Q: A loop proline, wedged between a glutamate and the start of a beta strand, marks this site on a Methanomicrobiaceae protein containing a Phage-Barnase-EndoU-ColicinE5/D-RelE like nuclease 3 domain.

The target reads: MNLSTFLQLLPKLKPENIKSSKHFAIRHEERKDKTIPDIEGIHQMLISGEPVSVSKQDNEKFEIMFNLNENHDLVMVVAVKSTNPEIIINLITCYKKEINRRMK

The starting minibinder, 91 residues long, reads: QKLPVHLAYAAAAGGDRDAVERLERMPISEIVRSYERYFSRYPGRSRRERYELALRSARREERIARRRGDRRAARLFRRIIRELERLIARQ

Computed backbone of the complex, before any changes:
Amino acid sequence: MNLSTFLQLLPKLKPENIKSSKHFAIRHEERKDKTIPDIEGIHQMLISGEPVSVSKQDNEKFEIMFNLNENHDLVMVVAVKSTNPEIIINLITCYKKEINRRMK
Amino acid sequence: QKLPVHLAYAAAAGGDRDAVERLERMPISEIVRSYERYFSRYPGRSRRERYELALRSARREERIARRRGDRRAARLFRRIIRELERLIARQ
Repeated sequence: MNLSTFLQLLPKLKPENIKSSKHFAIRHEERKDKTIPDIEGIHQMLISGEPVSVSKQDNEKFEIMFNLNENHDLVMVVAVKSTNPEIIINLITCYKKEINRRMK
Repeated sequence: QKLPVHLAYAAAAGGDRDAVERLERMPISEIVRSYERYFSRYPGRSRRERYELALRSARREERIARRRGDRRAARLFRRIIRELERLIARQ
């Protein structure tokens, strides 16, 4: 699906349509960083429409960045499975990225 | 139905050509006001702080666009940078 269609469908995303792997769930529990959201928080961020950057990766994969604070973004990589009539989002990874590390 | 301006900005930041073309055709003040409004969702921030966050974001996106060879997106974000610098100077 194209980027515009993906962005138009995000506000309609149901929480039950966000899927994650067992590996993702284990990594999320092992992290003790409270600034990284759980699935419910991820759902709220996706439907709020507040990304600072969204790019199409390959086929049905999208990279989405949200600003967390002055120093960090949250980066999500998702795979989208269906457009009829709903989307299913598979959460591949979600991690914090320091904004200033790339440029001085 | 058209995307809201702040989503078109995020798509342009990600390299979407249609988003860049759309934003190029808009008055620069409308782009910046929409982007400043986007940051107003973060509590406890003054208008000046919101402009400064927007400026840091625009500078980052301009650098990323240059690194990927996207001259049109880089020029767009450079225009946004100049307008934000002007608005901050008036605060």

How do they meet?

A: The binder's first helix lies over that proline, target P51, and the strand beyond it. Its third helix meets target E50, and its fourth reaches target D73 and M103. All structures and binding effects here come from computation, not measurement.

Q: If G14E+R63N were the only difference from the start, would binding stay the same?

A: No, it is predicted to fall sharply. Binder G14 grazes target S53, V54 and S55, and binder R63 rests on target M103, but the variant has no reliable bound position. Glutamate may crowd the strand, though either swap could be responsible.

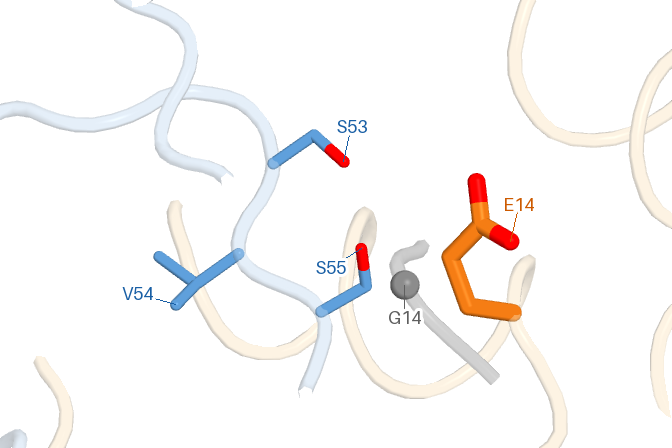
G14E is shown with the old residue in gray, the new in orange, and target S53, V54 and S55 in blue. Each close-up shows one of several predicted models, with close polar atoms joined by dashes; the text follows the consensus of the predictions, so the two can differ.

Q: Is R90E worth synthesizing for tighter binding?

A: Probably not; predicted binding looks unchanged. Neither side chain keeps contact with the target from this spot in the binder's fifth helix, which may be why reversing the charge matters little. The swap is left out.

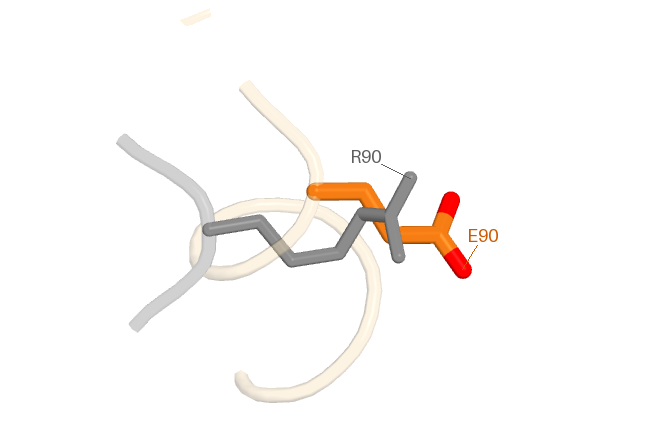
R90E is shown with no target residue near enough to draw.

Q: How would you categorise the effect of L3S+G14V on affinity?

A: Strongly affinity-reducing, by prediction. Binder L3, in the opening loop, lies against target S4, L7 and Q8; after the swaps, no convincing complex forms. Serine gives up hydrophobic surface and valine adds bulk by the strand, and this round cannot separate the two.

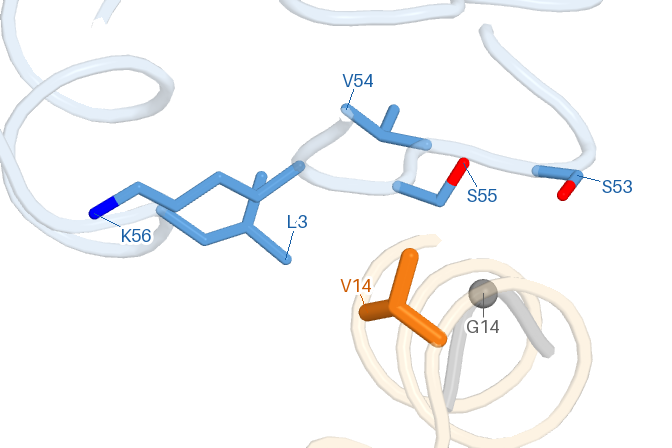
G14V appears beside target L3 and S53 through K56.

Q: Is complex formation favoured or disfavoured by H6S?

A: Disfavoured, in the model. H6, in the binder's first helix, hydrogen-bonds to the backbone of target G49. Serine, presumably too short for that, only brushes target E50 and P51. The salt bridge from binder R41 to target E50 also goes.

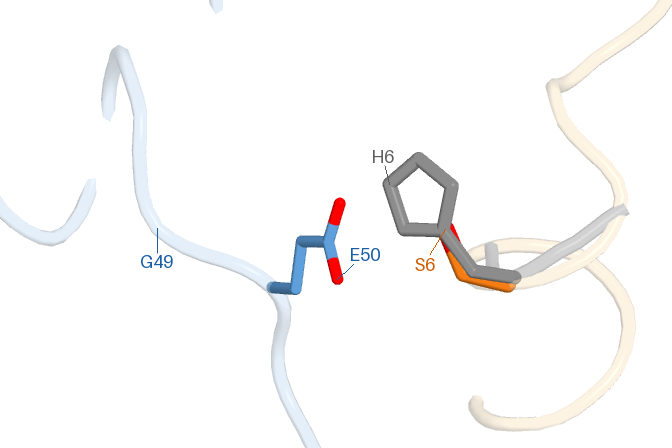
H6S is drawn with target G49 and E50.

Q: Would you expect A10Y to loosen the binder's hold?

A: Yes, the predicted hold loosens greatly. Binder A10 nestles against target P51, V52 and S53, with a backbone-to-backbone hydrogen bond to target V54. With tyrosine, the binder cannot be placed reliably. Backbones this close probably leave no room for a ring.

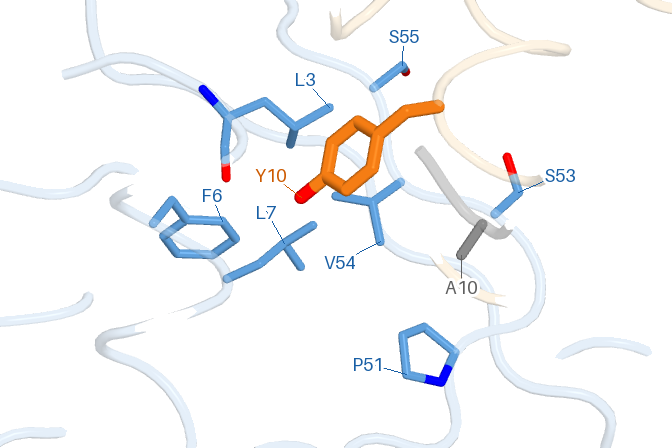
A10Y is shown among target residues including L7, P51, S53 and V54.

Q: Where does D16L+Y35F land relative to the best design so far?

A: Far below it in predicted binding, so the start still leads. Binder D16, in a loop, leans on target L3, while Y35, in the binder's third helix, has no lasting target contact. Both swaps remove polar groups, and the docking becomes uncertain. The contacts don't reveal why.

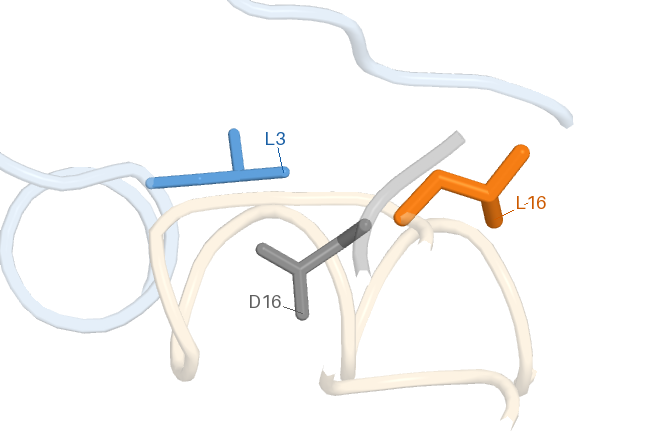
D16L appears next to target L3.

Q: With only H6T+G14S changed, would binding remain the same?

A: No, a large drop is predicted. Binder H6 bonds to target G49 and binder G14 skims the strand, whereas the variant finds no settled position. Losing the histidine plausibly contributes, as with H6S, and even serine may be too big at binder position 14.

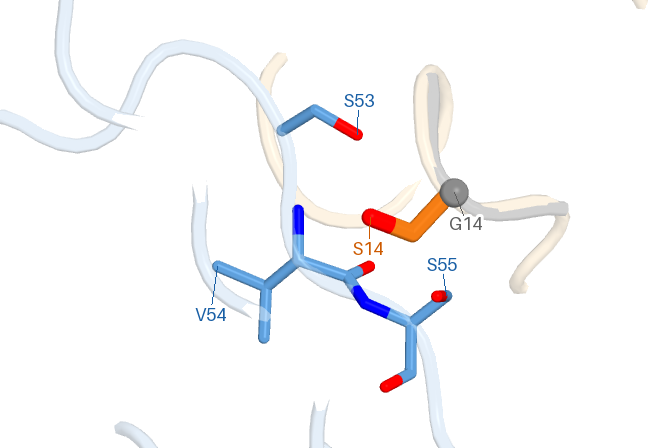
G14S is drawn with target S53, V54 and S55.

Q: If I want tighter binding, should I make L7G?

A: No, it is expected to bind far worse. Binder L7 covers target P51, and with glycine no dependable complex emerges. The swap removes a hydrophobic partner for the proline ring and may also destabilise the first helix.

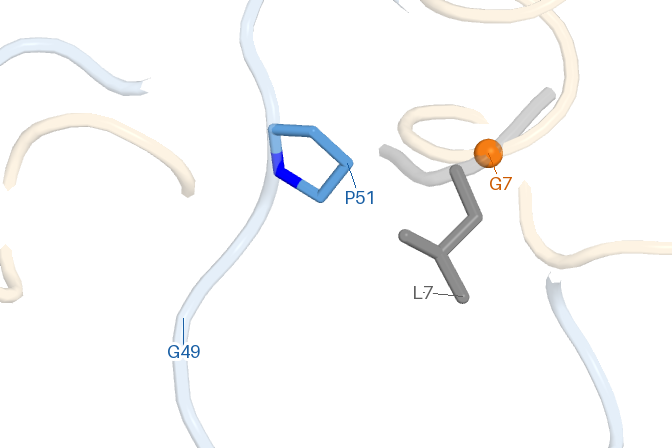
L7G is shown beside target G49 and P51.

Q: Is E61H affinity-enhancing, affinity-reducing or neutral?

A: Affinity-enhancing, as computed, and it becomes the best design so far. E61, in the binder's fourth helix, hardly reaches target V52; histidine sits against that valine and hydrogen-bonds to its backbone. Binder I64 also gains V52, while binder R63 leaves target M103. A ring that can donate a hydrogen bond likely suits this strand better than a carboxylate.

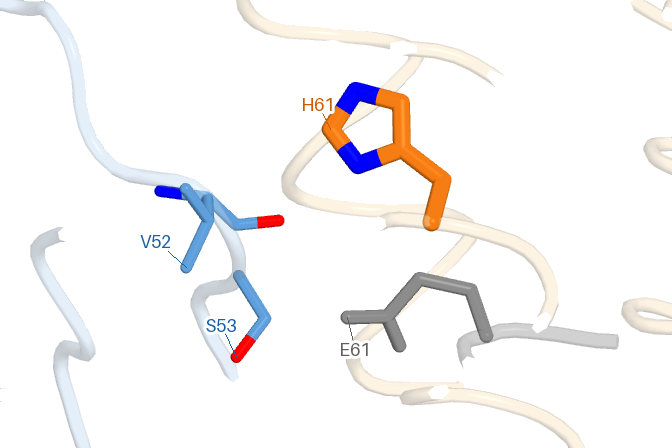
E61H appears with target V52 and S53.

Q: From there, does H61I favour or disfavour the complex?

A: The predictions disfavour it, so H61 stays. Isoleucine meets target E50 instead of V52, and its side chain cannot hydrogen-bond. The binder shifts: its I64 loses target V52, and its R60 trades a salt bridge with target D73 for one with E50. New contacts from binder A13 to target S53 and binder S57 to target E50 apparently don't compensate.

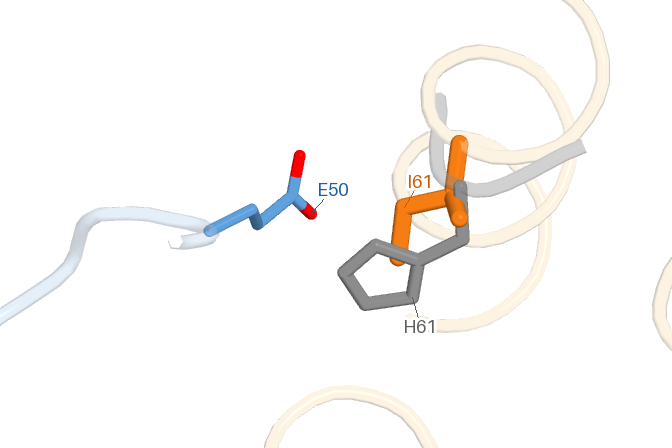
H61I is drawn beside target E50.

Q: Would A10L+G14A weaken the grip on the target?

A: Yes, the modelled grip is much weaker. Binder A10 and G14 both face the target strand around S53 and V54, and enlarging them leaves no trustworthy docking. Crowding is a likely cause, though each swap's share is unknown.

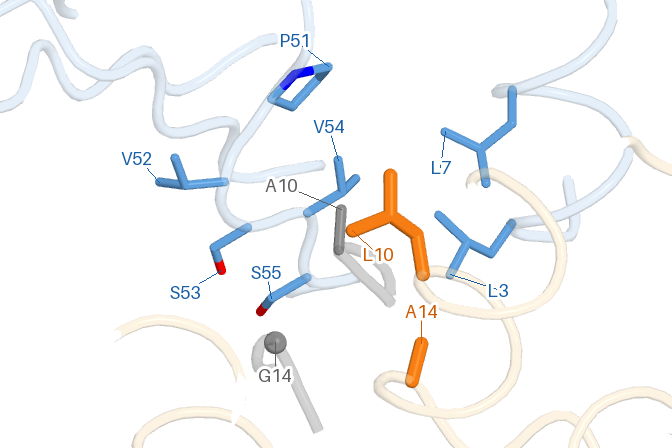
A10L+G14A is shown with target L3, L7 and P51 through S55.

Q: Where does A10I fall against the best design so far?

A: Far below it, by prediction. Alanine fits against target P51 and S53 and allows the backbone bond to V54; isoleucine yields no clear binding arrangement. As with tyrosine, size looks like the obstacle.

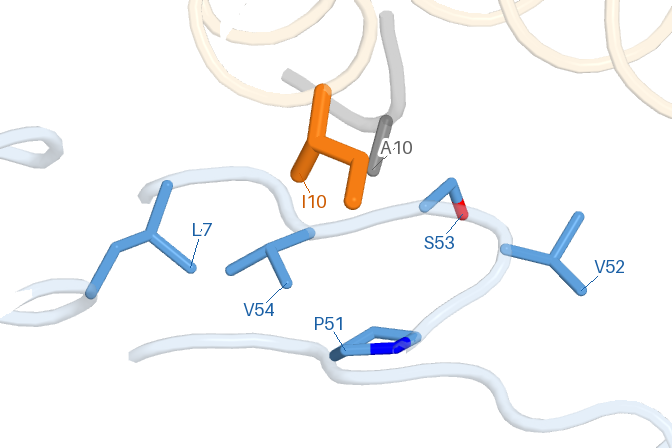
A10I appears among target L7 and P51 through V54.

Q: Would binding stay the same with A11W as the sole swap?

A: No, it is expected to decrease steeply. Binder A11 lightly touches target L3 and V54, and the tryptophan variant has no credible placement. A light contact apparently doesn't mean there is room for a large ring.

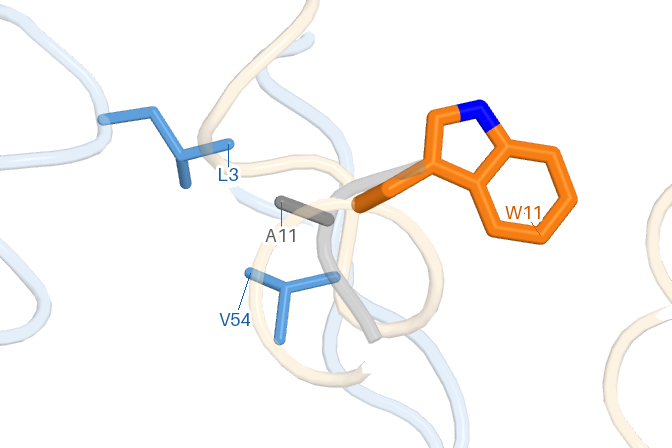
A11W is drawn with target L3 and V54.

Q: Is Q1G+E62D worth making for a tighter complex?

A: No, it is predicted to bind worse. The backbone hydrogen bond from binder Q1 to target Q8 disappears, although binder R60 gains contact with target V52. Binder position 62 has no steady partner either way. Glycine may free the terminus and aspartate may weaken the fourth helix, but neither swap is isolated.

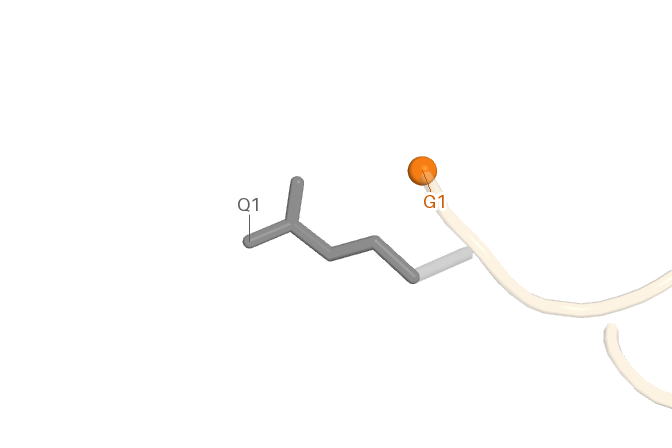
Q1G is shown with no target residue in drawing range.

Q: Which affinity category does I64H belong in?

A: Strongly affinity-enhancing in the predictions, so it joins E61H in the best design so far. Binder I64 lies on target V52 and S53. Histidine keeps both, reaches target M65 and hydrogen-bonds to S53, suggesting that this partly polar patch suits a polar ring. Binder F39 and S57 also engage target E50, while binder R60 gives up its salt bridge with target D73 and rests on V52.

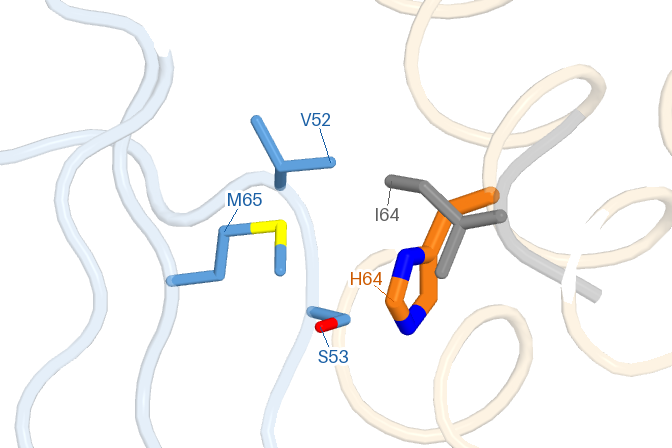
I64H appears with target V52, S53 and M65.

Q: On this new background, is complex formation favoured or disfavoured by R90E?

A: Neither; modelled binding is about the same, and the swap is not kept. Binder position 90 still has no stable target contact. A contact between binder R66 and target M103 drops out at no evident cost.

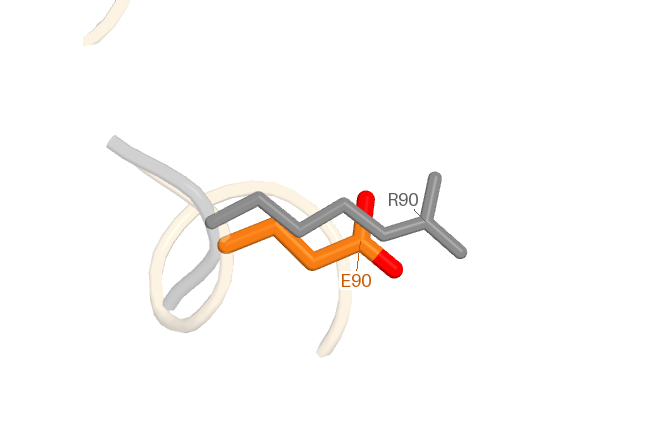
R90E is drawn without any nearby target residue.

Q: Would you expect Y35Q to loosen the hold?

A: Yes, the predicted loosening is large. Binder Y35 only grazes target E50, and glutamine loses even that. The binder shifts, and although its A13 gains target S53, its H64 loses that serine and its S57 loses the hydrogen bond to target E50. The tyrosine may help position the helices in this design.

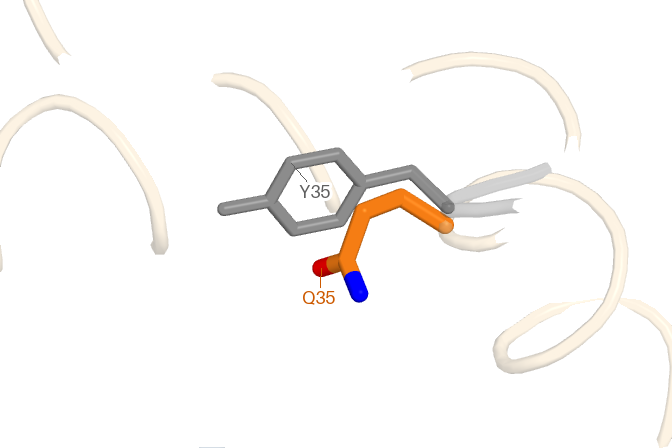
Y35Q is shown with no target residue close enough to include.

Q: Where does Y9L+Y35Q land relative to the best design so far?

A: Above it in predicted binding, and both swaps are kept. Binder position 9, in the first helix, has no steady target contact before or after, and Q35 brushes target E50 as the tyrosine does. Binder A13 gains target S53, and binder R66 loses target M103. Given the previous round, Y9L seems to change how glutamine is tolerated, perhaps through the binder's own packing. The contacts don't explain it, and Y9L alone is untested.

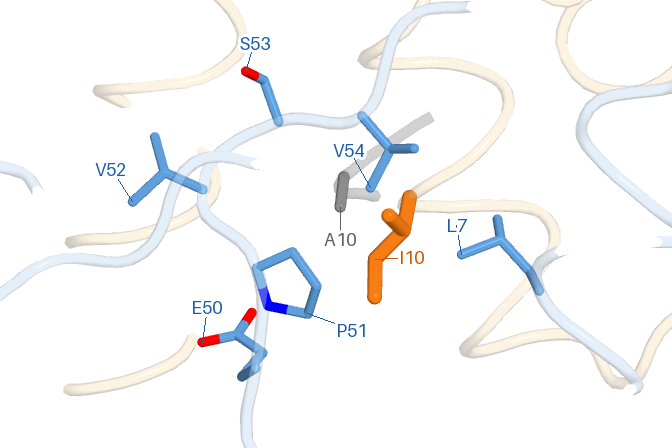
A10I is drawn with target L7 and E50 through V54.



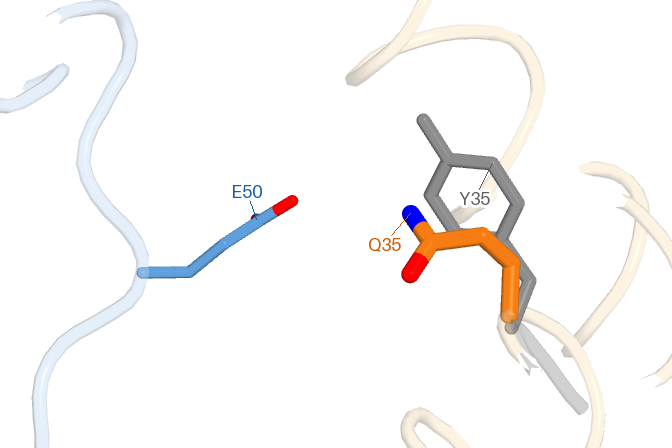
Y35Q appears beside target E50.

Q: One round comes between those two Y35Q variants: A10I again, on the E61H+I64H design. Would binding remain the same there?

A: No, it is predicted to fall sharply, and the swap is dropped. In that design binder A10 fits against target P51, S53 and V54 and keeps its backbone bond to V54. Isoleucine again leaves no reliable complex, so the histidines apparently cannot offset the crowding.

Q: Which design is best overall?

A: The one carrying Y9L+Y35Q+E61H+I64H, which has a confidently modelled interface and far better predicted binding than the start.

It reads: QKLPVHLALAAAAGGDRDAVERLERMPISEIVRSQERYFSRYPGRSRRERYELALRSARRHERHARRRGDRRAARLFRRIIRELERLIARQ

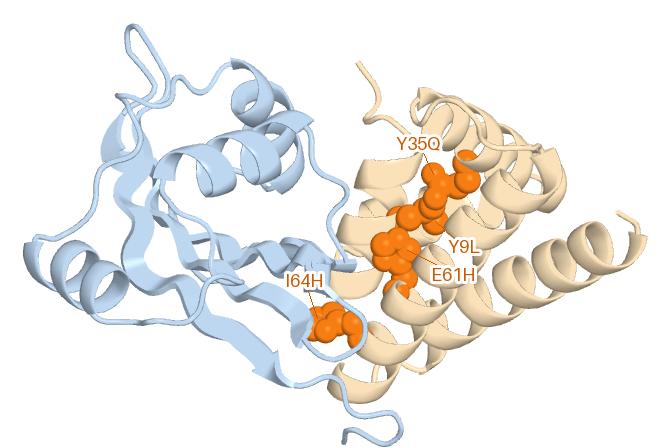
The final complex shows the target in pale blue and the binder in pale orange, with the side chains of Y9L+Y35Q+E61H+I64H as orange spheres.

Q: What does this target want from a binder?

A: The predictions favour small residues where the first helix meets the target strand: alanine at binder positions 10 and 11, and probably glycine at 14, though that position changes only alongside others. They favour leucine at binder position 7 over target P51, and histidine over serine at binder position 6.

On the fourth helix, they favour side chains that both pack and hydrogen-bond: binder H61 for target V52, and binder H64 for target S53 and nearby M65. Binder Y38, F39 and S57 surround target E50.

They disfavour added bulk against the strand and isoleucine in place of either fourth-helix histidine. Paired swaps suggest caution with binder Q1, L3 and D16, and glutamine at binder position 35 is favoured only together with leucine at 9.